Client: The target is a protein from Polyangiaceae containing a class 1 helix-hairpin-helix DNA-binding domain, and the binder is an antibody Fv.

Target sequence: MLDGGIADAEVPATAVLPDGRVVLNLASAEDLRRLPGIGPTKAAGILALRMKLKRFRKIEDLRRVKGIGRRSLERLRPLCVVDPP

Starting binder: VH: EVQLVESGGGLVQPGGSLRLSCAASGFRFSEYVFHWVRQAPGKGLEWVAYIWPDFDLESYADSVKGRFTISADTSKNTAYLQMNSLRAEDTAVYYCARGASRRDNLILYWGQGTLVTVSS VL: DIQMTQSPSSLSASVGDRVTITCRASQSIYLGLAWYQQKPGKAPKLLIYSASNLLSGVPSRFSGSRSGTDFTLTISSLQPEDFATYYCQQSLDGDGTFGQGTKVEIK

The two are predicted to dock like this:
């Protein structure tokens, strides 16, 4: 990626915890695509929602992303945290 | 080769209007967040607004809400800032800027700036 | 709203000096901080992103660090071309709030 590859590729320690969970308020598109069912389109949608909200306050906020319903949220819940501990 | 070129600045009376343009090239326009950032003479940088065309998402600094409108025309690869009800404190160089990636907050590329002077 | 308080507002230093500029965020922004250099009549240039990562092409004398909500830009050995104004910016949310700037003057 010519325009932002350095930023997108470089900070796994701040967005993925040692136990593998993704930190939603810090995640890049690449970090988010580690999640099951989250391709490039949903990852961009999550980032756009994060910008709209300024930050996520609870994991249920993800339901507002097009294509993330109740069933998808329940699969994601154990795999994410909103903020670093 | 990312390029951003601002235009449309000039002298305007208080209460007047101007529209700034930011012509973009070298990348897929609608995928990125575009910012307007201004700098009053001798002062610091102030973020003004952003737009993310793919999501029809925009936001404004409190100092310009209700007076400024950011927009984009994907067919022309151009972002705009419509400035209405201009005040003396809006006098500044206005920069168009693009995010580094699909990340919303890291500004990597800047235009050269266009000067807006609001004076009687 | 996240406020960025930058200090000092200006400083004078000699070539070869170690220069430190600080920026404090009004609330946690994690690693979401960038540093910019701006020379007179020019647009800002990104130096450091994610608090401590140097952009490709930035001299290694520049470094960034974080302690909680306090962020530091250090120039280990000031050069004549480093005369500029430096800004921090929070890069956590879309508002992109900037610090007030630090003007570095070479004696």
């Amino acid at each position: 990626m010519l325009d932002g590859g350095i930023a997108d590729a470089e900070v796994p320690a701040t967005a993925v915890l040692p136990d593998g969970r993704v930190v939603l308020n810090l995640a890049s598109a690449e970090d988010l695509r580690r999640l099951p069912g989250i391709g490039p389109t949903k990852a961009a949608g999550i980032l756009a929602l994060r910008m709209k909200l300024k930050r996520f306050r609870k994991i249920e906020d993800l339901r507002r992303v097009k294509g993330i319903g109740r069933r998808s949220l329940e699969r994601l819940r154990p795999l994410c945290v909103v903020d670093p501990p | 080769e990312v390029q951003l070129v601002e235009s449309g600045g000039g002298l305007v009376q208080p209460g007047g209007s101007l529209r700034l343009s930011c012509a973009a090239s070298g990348f897929r326009f609608s995928e990125y967040v575009f910012h307007w950032v201004r700098q009053a003479p001798g002062k610091g940088l102030e973020w003004v607004a952003y737009i993310w065309p793919d999501f029809d998402l925009e936001s404004y600094a409190d100092s310009v809400k209700g007076r400024f409108t950011i927009s984009a025309d994907t067919s022309k690869n151009t972002a705009y800032l419509q400035m209405n009800s201009l005040r003396a404190e809006d006098t500044a160089v206005y920069y168009c800027a693009r995010g580094a990636s699909r990340r919303d907050n890291l500004i990597l590329y800047w235009g050269q700036g266009t000067l807006v002077t609001v004076s009687s | 709203d996240i406020q960025m308080t930058q200090s000092p507002s200006s400083l004078s230093a000699s070539v070869g000096d170690r220069v430190t500029i600080t920026c404090r965020a009004s609330q946690s922004i994690y690693l979401g901080l960038a540093w910019y250099q701006q020379k007179p009549g020019k647009a800002p240039k990104l130096l450091i992103y994610s608090a401590s990562n140097l952009l490709s092409g930035v001299p290694s004398r520049f470094s960034g660090s974080r302690s909680g909500t306090d962020f530091t830009l250090t120039i280990s050995s000031l050069q004549p071309e480093d005369f500029a104004t430096y800004y921090c910016q929070q890069s956590l949310d879309g508002d992109g709030t900037f610090g007030q700037g630090t003007k570095v003057e070479i004696k």

Where does it sit?

Consultant: Against the target's helix around A44 to K52 and nearby loops, including both ends of the chain. Numbering is sequential along each chain; binder residues carry VH or VL, and unlabelled ones are the target's. All structures and outcomes here are computed by prediction, not measured. Each mutant is built on and compared with the incumbent, the best design so far.

Client: I'm considering VH Y32F with VH L108R. The CDR-H1 tyrosine rests on D3, which the CDR-H3 leucine only grazes. Worth it?

Consultant: Not for binding; no change is expected. The pose shifts, VH F32 lies against G5, VL Y49 reaches V11, and the arginine finds no stable partner. The tyrosine's hydroxyl appears dispensable.

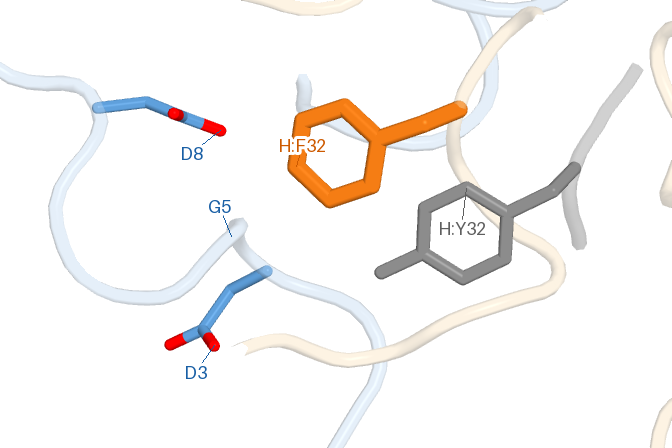
VH Y32F near D3, G5 and D8, with the old side chain gray, the new one orange and target residues blue. Dashes in these pictures mark polar contacts in a single prediction; only those that persist from model to model count as bonds in the text.

Client: VH D104 in CDR-H3 contacts M51, and VL D95 in CDR-L3 forms a salt bridge with K54. Does VH D104L with VL D95P reduce binding?

Consultant: Yes, it is predicted to. No reliable pose emerges. Losing the salt bridge or constraining CDR-L3 with proline could be responsible, but the leucine's effect cannot be separated.

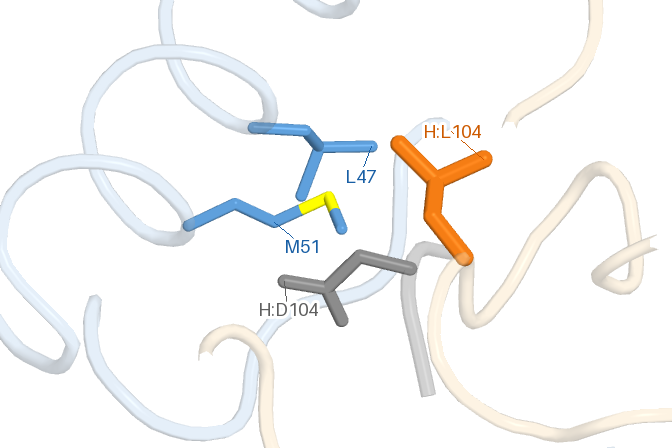
VH D104L near L47 and M51.

Client: Which way does binding move with VH L57R and VH S101D? The CDR-H2 leucine lies on A48 and K52; the CDR-H3 serine brushes D3 and D8.

Consultant: Downward, by prediction, with the binder's placement uncertain. Each change puts a charge beside a like charge on the target, so repulsion is plausible for either.

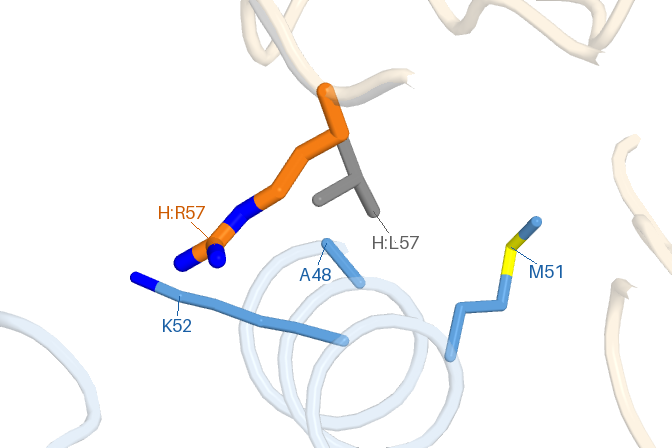
VH L57R, laid onto the earlier pose, near A48, M51 and K52.

Client: Would you expect VH L108R alone, replacing that light touch on D3, to help engagement?

Consultant: No, predicted engagement seems unaffected. The pose moves and the arginine again makes no lasting contact. A nearby acid does not guarantee a salt bridge.

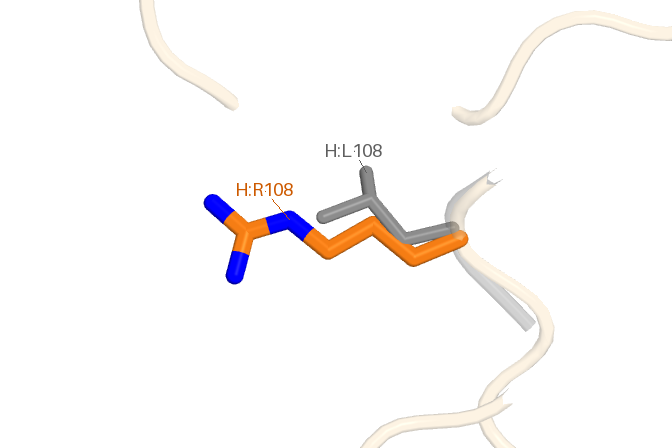
VH L108R, with the old binder laid onto the new pose and no target residue close enough to draw.

Client: Is VH Y32R with VH F55L a downgrade? The tyrosine sits on D3, and the CDR-H2 phenylalanine covers A44, G45 and A48.

Consultant: Yes, a predicted downgrade, without a trustworthy pose. Alanine and glycine leave a flat helix face that may suit a ring better than leucine, though both changes remove a ring.

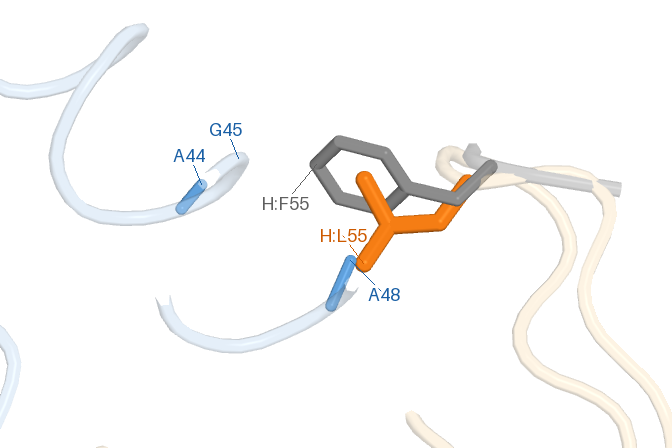
VH F55L, laid onto the earlier pose, near A44, G45 and A48.

Client: What about VH L108A with VL Y30K? The leucine skims D3; the CDR-L1 tyrosine lies against L26, D83 and P84 and hydrogen-bonds to D83. Worthwhile?

Consultant: Probably not; binding is predicted to fall, and the pose is unresolved. I suspect the tyrosine, whose broad ring lysine cannot imitate, but the alanine may contribute.

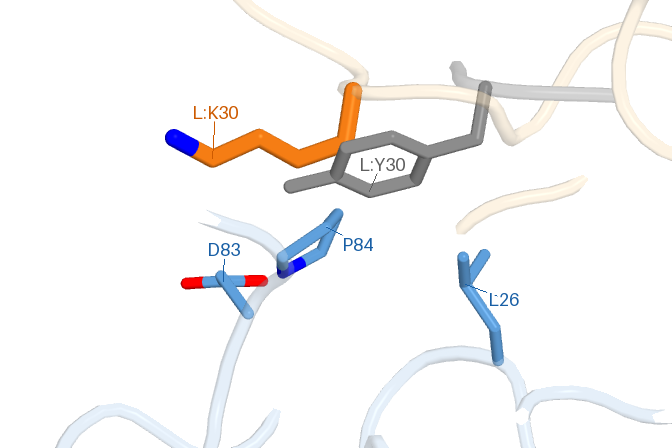
VL Y30K near L26, D83 and P84.

Client: VH R102 in CDR-H3 has only a glancing contact with L47. Does VH R102S weaken binding?

Consultant: No, predicted binding increases, and this becomes the incumbent. The pose shifts and the serine hydrogen-bonds to the backbone of V11. A small polar residue probably lets the loop settle where the long arginine offered little.

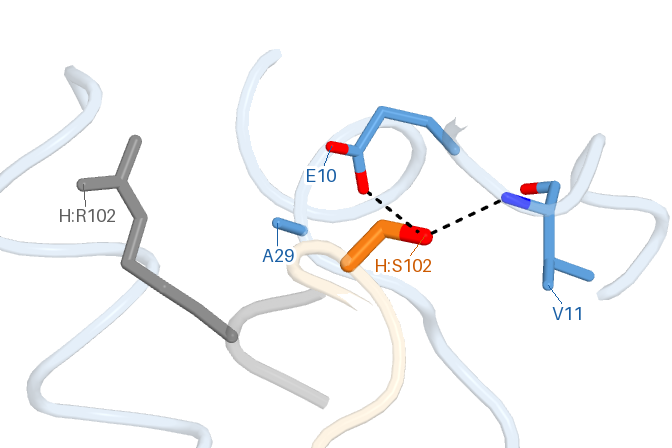
VH R102S, with the old binder laid onto the new pose, near E10, V11 and A29.

Client: Give me the direction for VL L31N with VL L92Y. The first leucine, in CDR-L1, grazes T14 and L26; the second, in CDR-L3, grazes N25, L26, R50 and K54.

Consultant: Upward: modelled binding improves, and both changes are kept. In an adjusted pose, VL Y92 packs against N25, L26 and R55, VL N31 just brushes L26, and VH D104 gains a salt bridge with R50. The larger ring plausibly fills a gap, although neither change is tested alone.

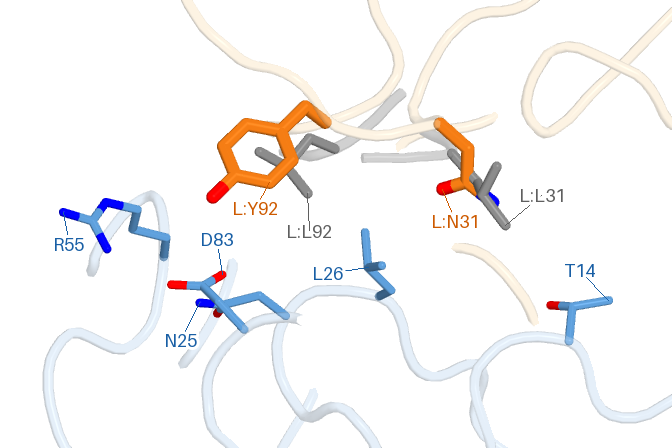
VL L92Y and VL L31N near T14, N25, L26, R55 and D83.

Client: Should VH L57E with VH R103Q help? The leucine contacts A48 and K52, and the CDR-H3 arginine now hydrogen-bonds to T14.

Consultant: No, the pair is expected to hinder engagement. The glutamate keeps only K52, and the glutamine merely skims V11 and A13. The shifted pose brings VH R98 and VH S101 onto E10, but that apparently cannot repay the lost packing and hydrogen bond.

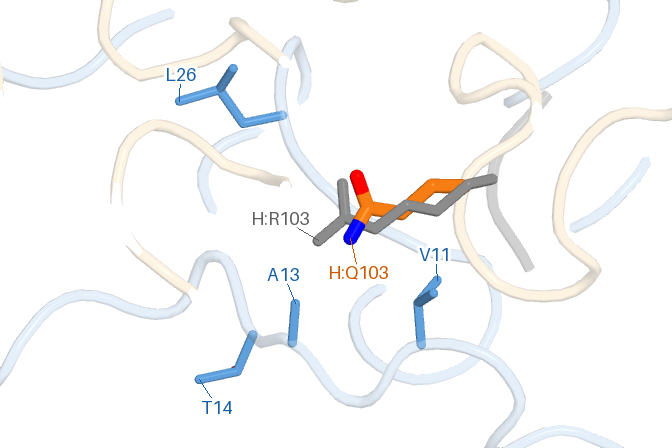
VH R103Q near V11, A13, T14 and L26.

Client: VH Y50 in CDR-H2 presses on M51, and VL D93 in CDR-L3 on K54. Is VH Y50G with VL D93H a step down?

Consultant: Yes, the prediction is a step down. The glycine hardly reaches M51, and the histidine lies on R55 as the binder moves. Despite new packing on A44, T14 and D83, uncovering the methionine or removing an acid beside basic residues probably costs more.

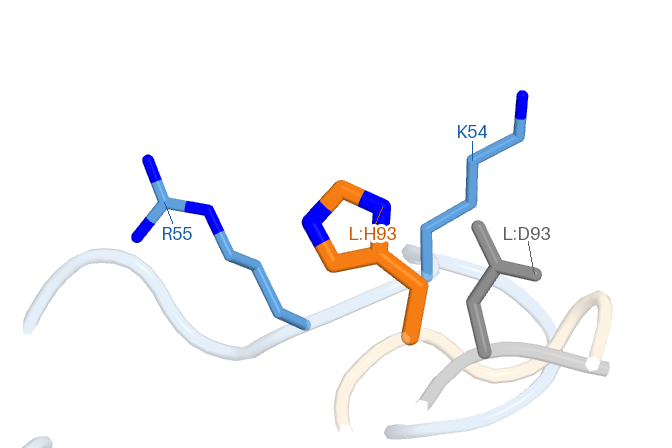
VL D93H near K54 and R55.

Client: In CDR-H2, VH W52 spans L47, A48 and M51, while VH F55 covers A44, G45 and A48. Is VH W52Y with VH F55L worth making?

Consultant: Probably not; a large fall in binding is predicted. The tyrosine holds only M51, and the leucine trades G45 for L47. The pose shifts, VH V33 and VH D104 leave M51, and VH S102 loses a backbone hydrogen bond with A29, despite gains at A13, N25 and K54. Shrinking both residues seems to undermine the grip on the helix.

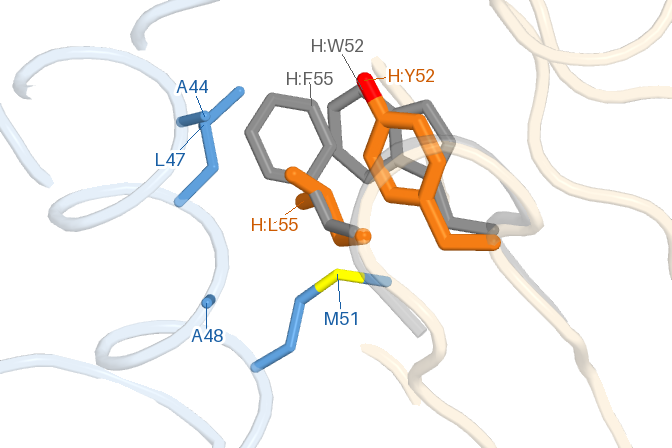
VH F55L and VH W52Y, with the old binder laid onto the new pose, near A44, L47, A48 and M51.

Client: Does VH D104I with VH L106F reduce binding? The aspartate pairs with R50 and contacts M51; the CDR-H3 leucine hardly meets I6.

Consultant: No, predicted binding holds. With some repositioning, the isoleucine keeps M51, the phenylalanine packs against I6, and VL D95 packs against K54. Added packing may offset the lost salt bridge.

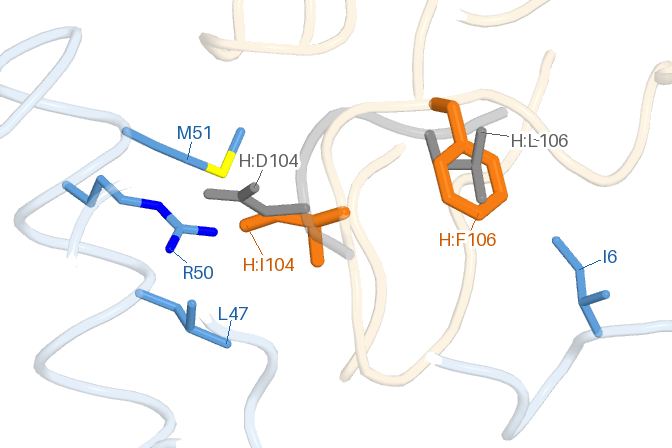
VH D104I and VH L106F near I6, L47, R50 and M51.

Client: And the direction for VH L106S, replacing that same faint contact with I6?

Consultant: No directional change is predicted. The serine has no steady partner, and in the altered pose VH D104 loses both R50 and M51. The contacts don't explain why that costs so little.

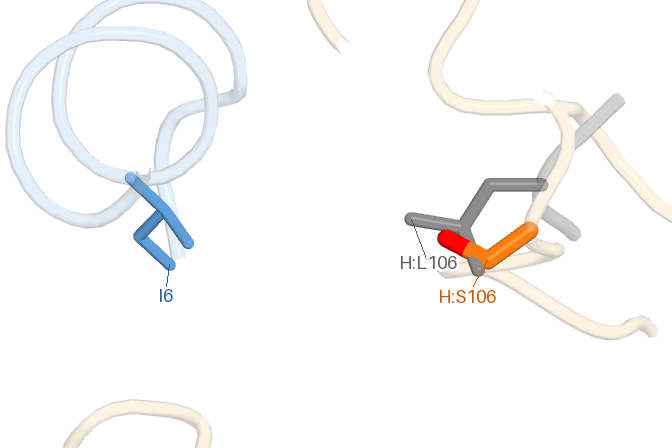
VH L106S near I6.

Client: VH Y109 in CDR-H3 hydrogen-bonds to the backbone of G4, and VL L55 in CDR-L2 brushes G5. Would VH Y109G with VL L55E help?

Consultant: No, modelled engagement is about the same. Neither new residue holds the target. The pose shifts and loses the A29 hydrogen bond, while VH Y50 gains one to the M51 backbone and VL Y92 one to R55, perhaps compensating.

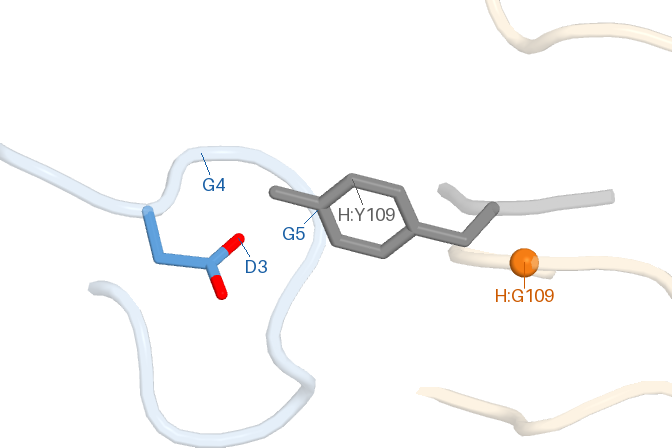
VH Y109G near D3, G4 and G5.

Client: Should I count VH F55G with VL D95N as a downgrade? They replace the ring over A44, G45 and A48 and the salt bridge to K54.

Consultant: Yes, a severe one by prediction, with no dependable pose. Glycine leaves nothing to cover the helix, and asparagine lacks the charge for the bridge. Either loss could matter.

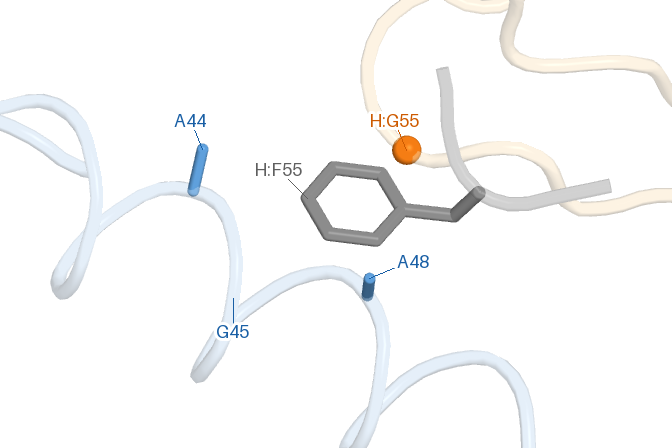
VH F55G near A44, G45 and A48.

Client: Is VH F55W with VH Y109T worth it? That replaces the same ring and the hydrogen bond to G4.

Consultant: Not for binding; little difference is expected. Tryptophan covers the same helix patch, and threonine just grazes D3. VH Y50 hydrogen-bonds to the M51 backbone, and VL L55 packs against I6. This fits a need for an aromatic face at VH 55, with the G4 bond expendable.

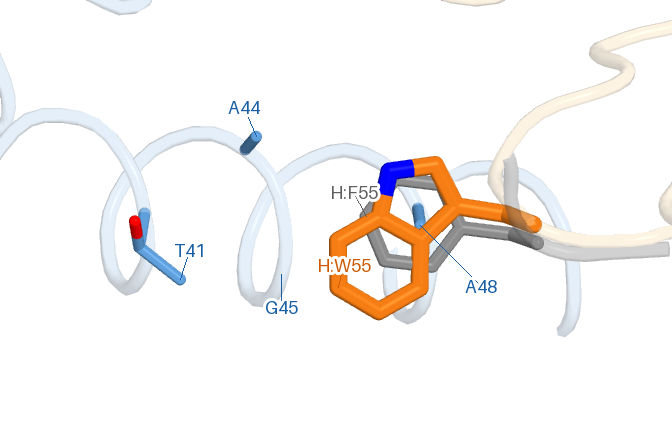
VH F55W near T41, A44, G45 and A48.

Client: Does VH D104P with VL D93E lower binding? VH D104 bridges to R50 and contacts M51; VL D93 rests on K54.

Consultant: No, predicted binding rises greatly, giving a new incumbent. The proline packs against L47 and M51, while the glutamate contacts K54 and forms a salt bridge with R55. VL G94 and VH Y50 gain hydrogen bonds to the backbones of K54 and M51, respectively, and VL D95 packs against K54. Proline may brace CDR-H3, and the longer acid may reach better. Since leucine and isoleucine at VH 104 brought no gain in their mutants, hydrophobicity alone seems insufficient, and the credit stays with the pair.

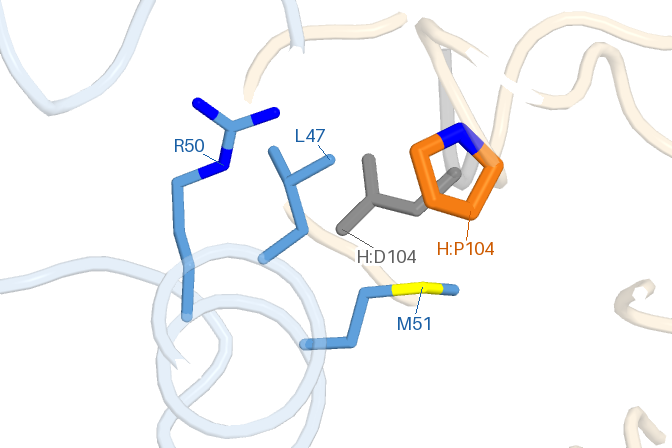
VH D104P near L47, R50 and M51.

Client: Which way for VH F34I with VH N105L? The CDR-H1 phenylalanine has no stable target contact, and the CDR-H3 asparagine skims M51.

Consultant: Upward: binding is predicted to improve, and both changes stay. The leucine packs against M51; the isoleucine remains off the target. VH W52 gains A44, VH L108 gains G5, and VH R103 forms a salt bridge with D31, though VL E93 loses its K54 packing. Better nonpolar cover for the methionine is a likely reason, but the isoleucine could act indirectly.

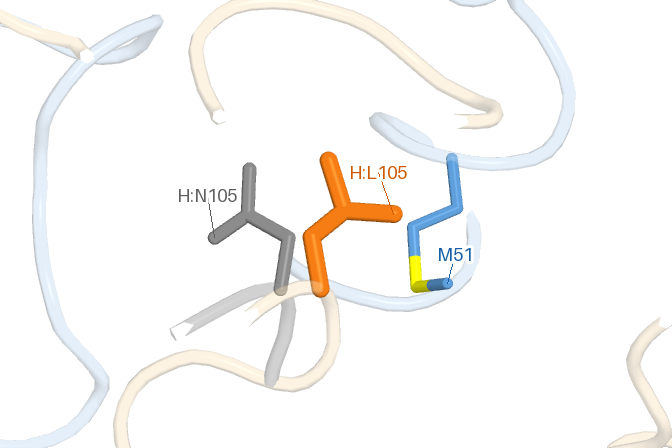
VH N105L near M51.

Client: So which design is best overall?

Consultant: That one, carrying VH F34I, R102S, D104P and N105L with VL L31N, L92Y and D93E. Its predicted binding is far better than the start's, and its modelled interface is confident.

Final binder: VH: EVQLVESGGGLVQPGGSLRLSCAASGFRFSEYVIHWVRQAPGKGLEWVAYIWPDFDLESYADSVKGRFTISADTSKNTAYLQMNSLRAEDTAVYYCARGASSRPLLILYWGQGTLVTVSS VL: DIQMTQSPSSLSASVGDRVTITCRASQSIYNGLAWYQQKPGKAPKLLIYSASNLLSGVPSRFSGSRSGTDFTLTISSLQPEDFATYYCQQSYEGDGTFGQGTKVEIK

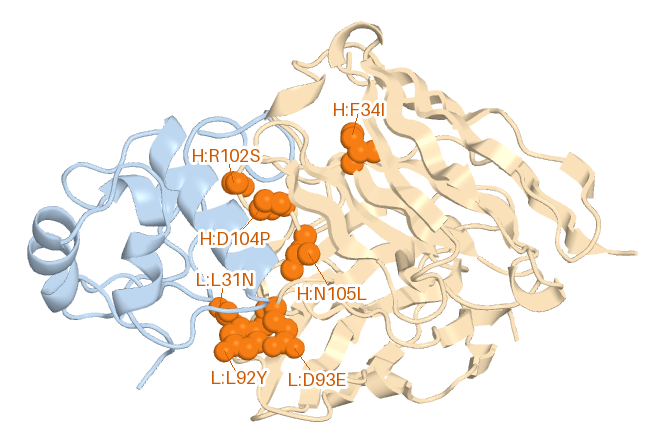
The final complex, with the target pale blue, the binder pale orange and side chains that differ from the start as orange spheres.

Client: What does this target want from a binder?

Consultant: The predictions favor nonpolar cover of its helix: large aromatics at VH 52 and 55 over A44 to A48, VH L57 beside them, and VH V33, Y50, W52, P104 and L105 around M51. They favor a small VH S102 near A29, with VH R103 reaching T14 and D31. VL Y30 and Y92 suit the L26 and D83 patch, and acids at VL 93 and 95 suit the basic K54 and R55 loop. VH 106, 108 and 109, near the target's N-terminus, look more forgiving.

They argue against shrinking the CDR-H2 rings, charging VH 57, replacing VL Y30 with lysine, or removing those CDR-L3 acids. Those warnings come from paired changes, so the blame on any single position remains an inference.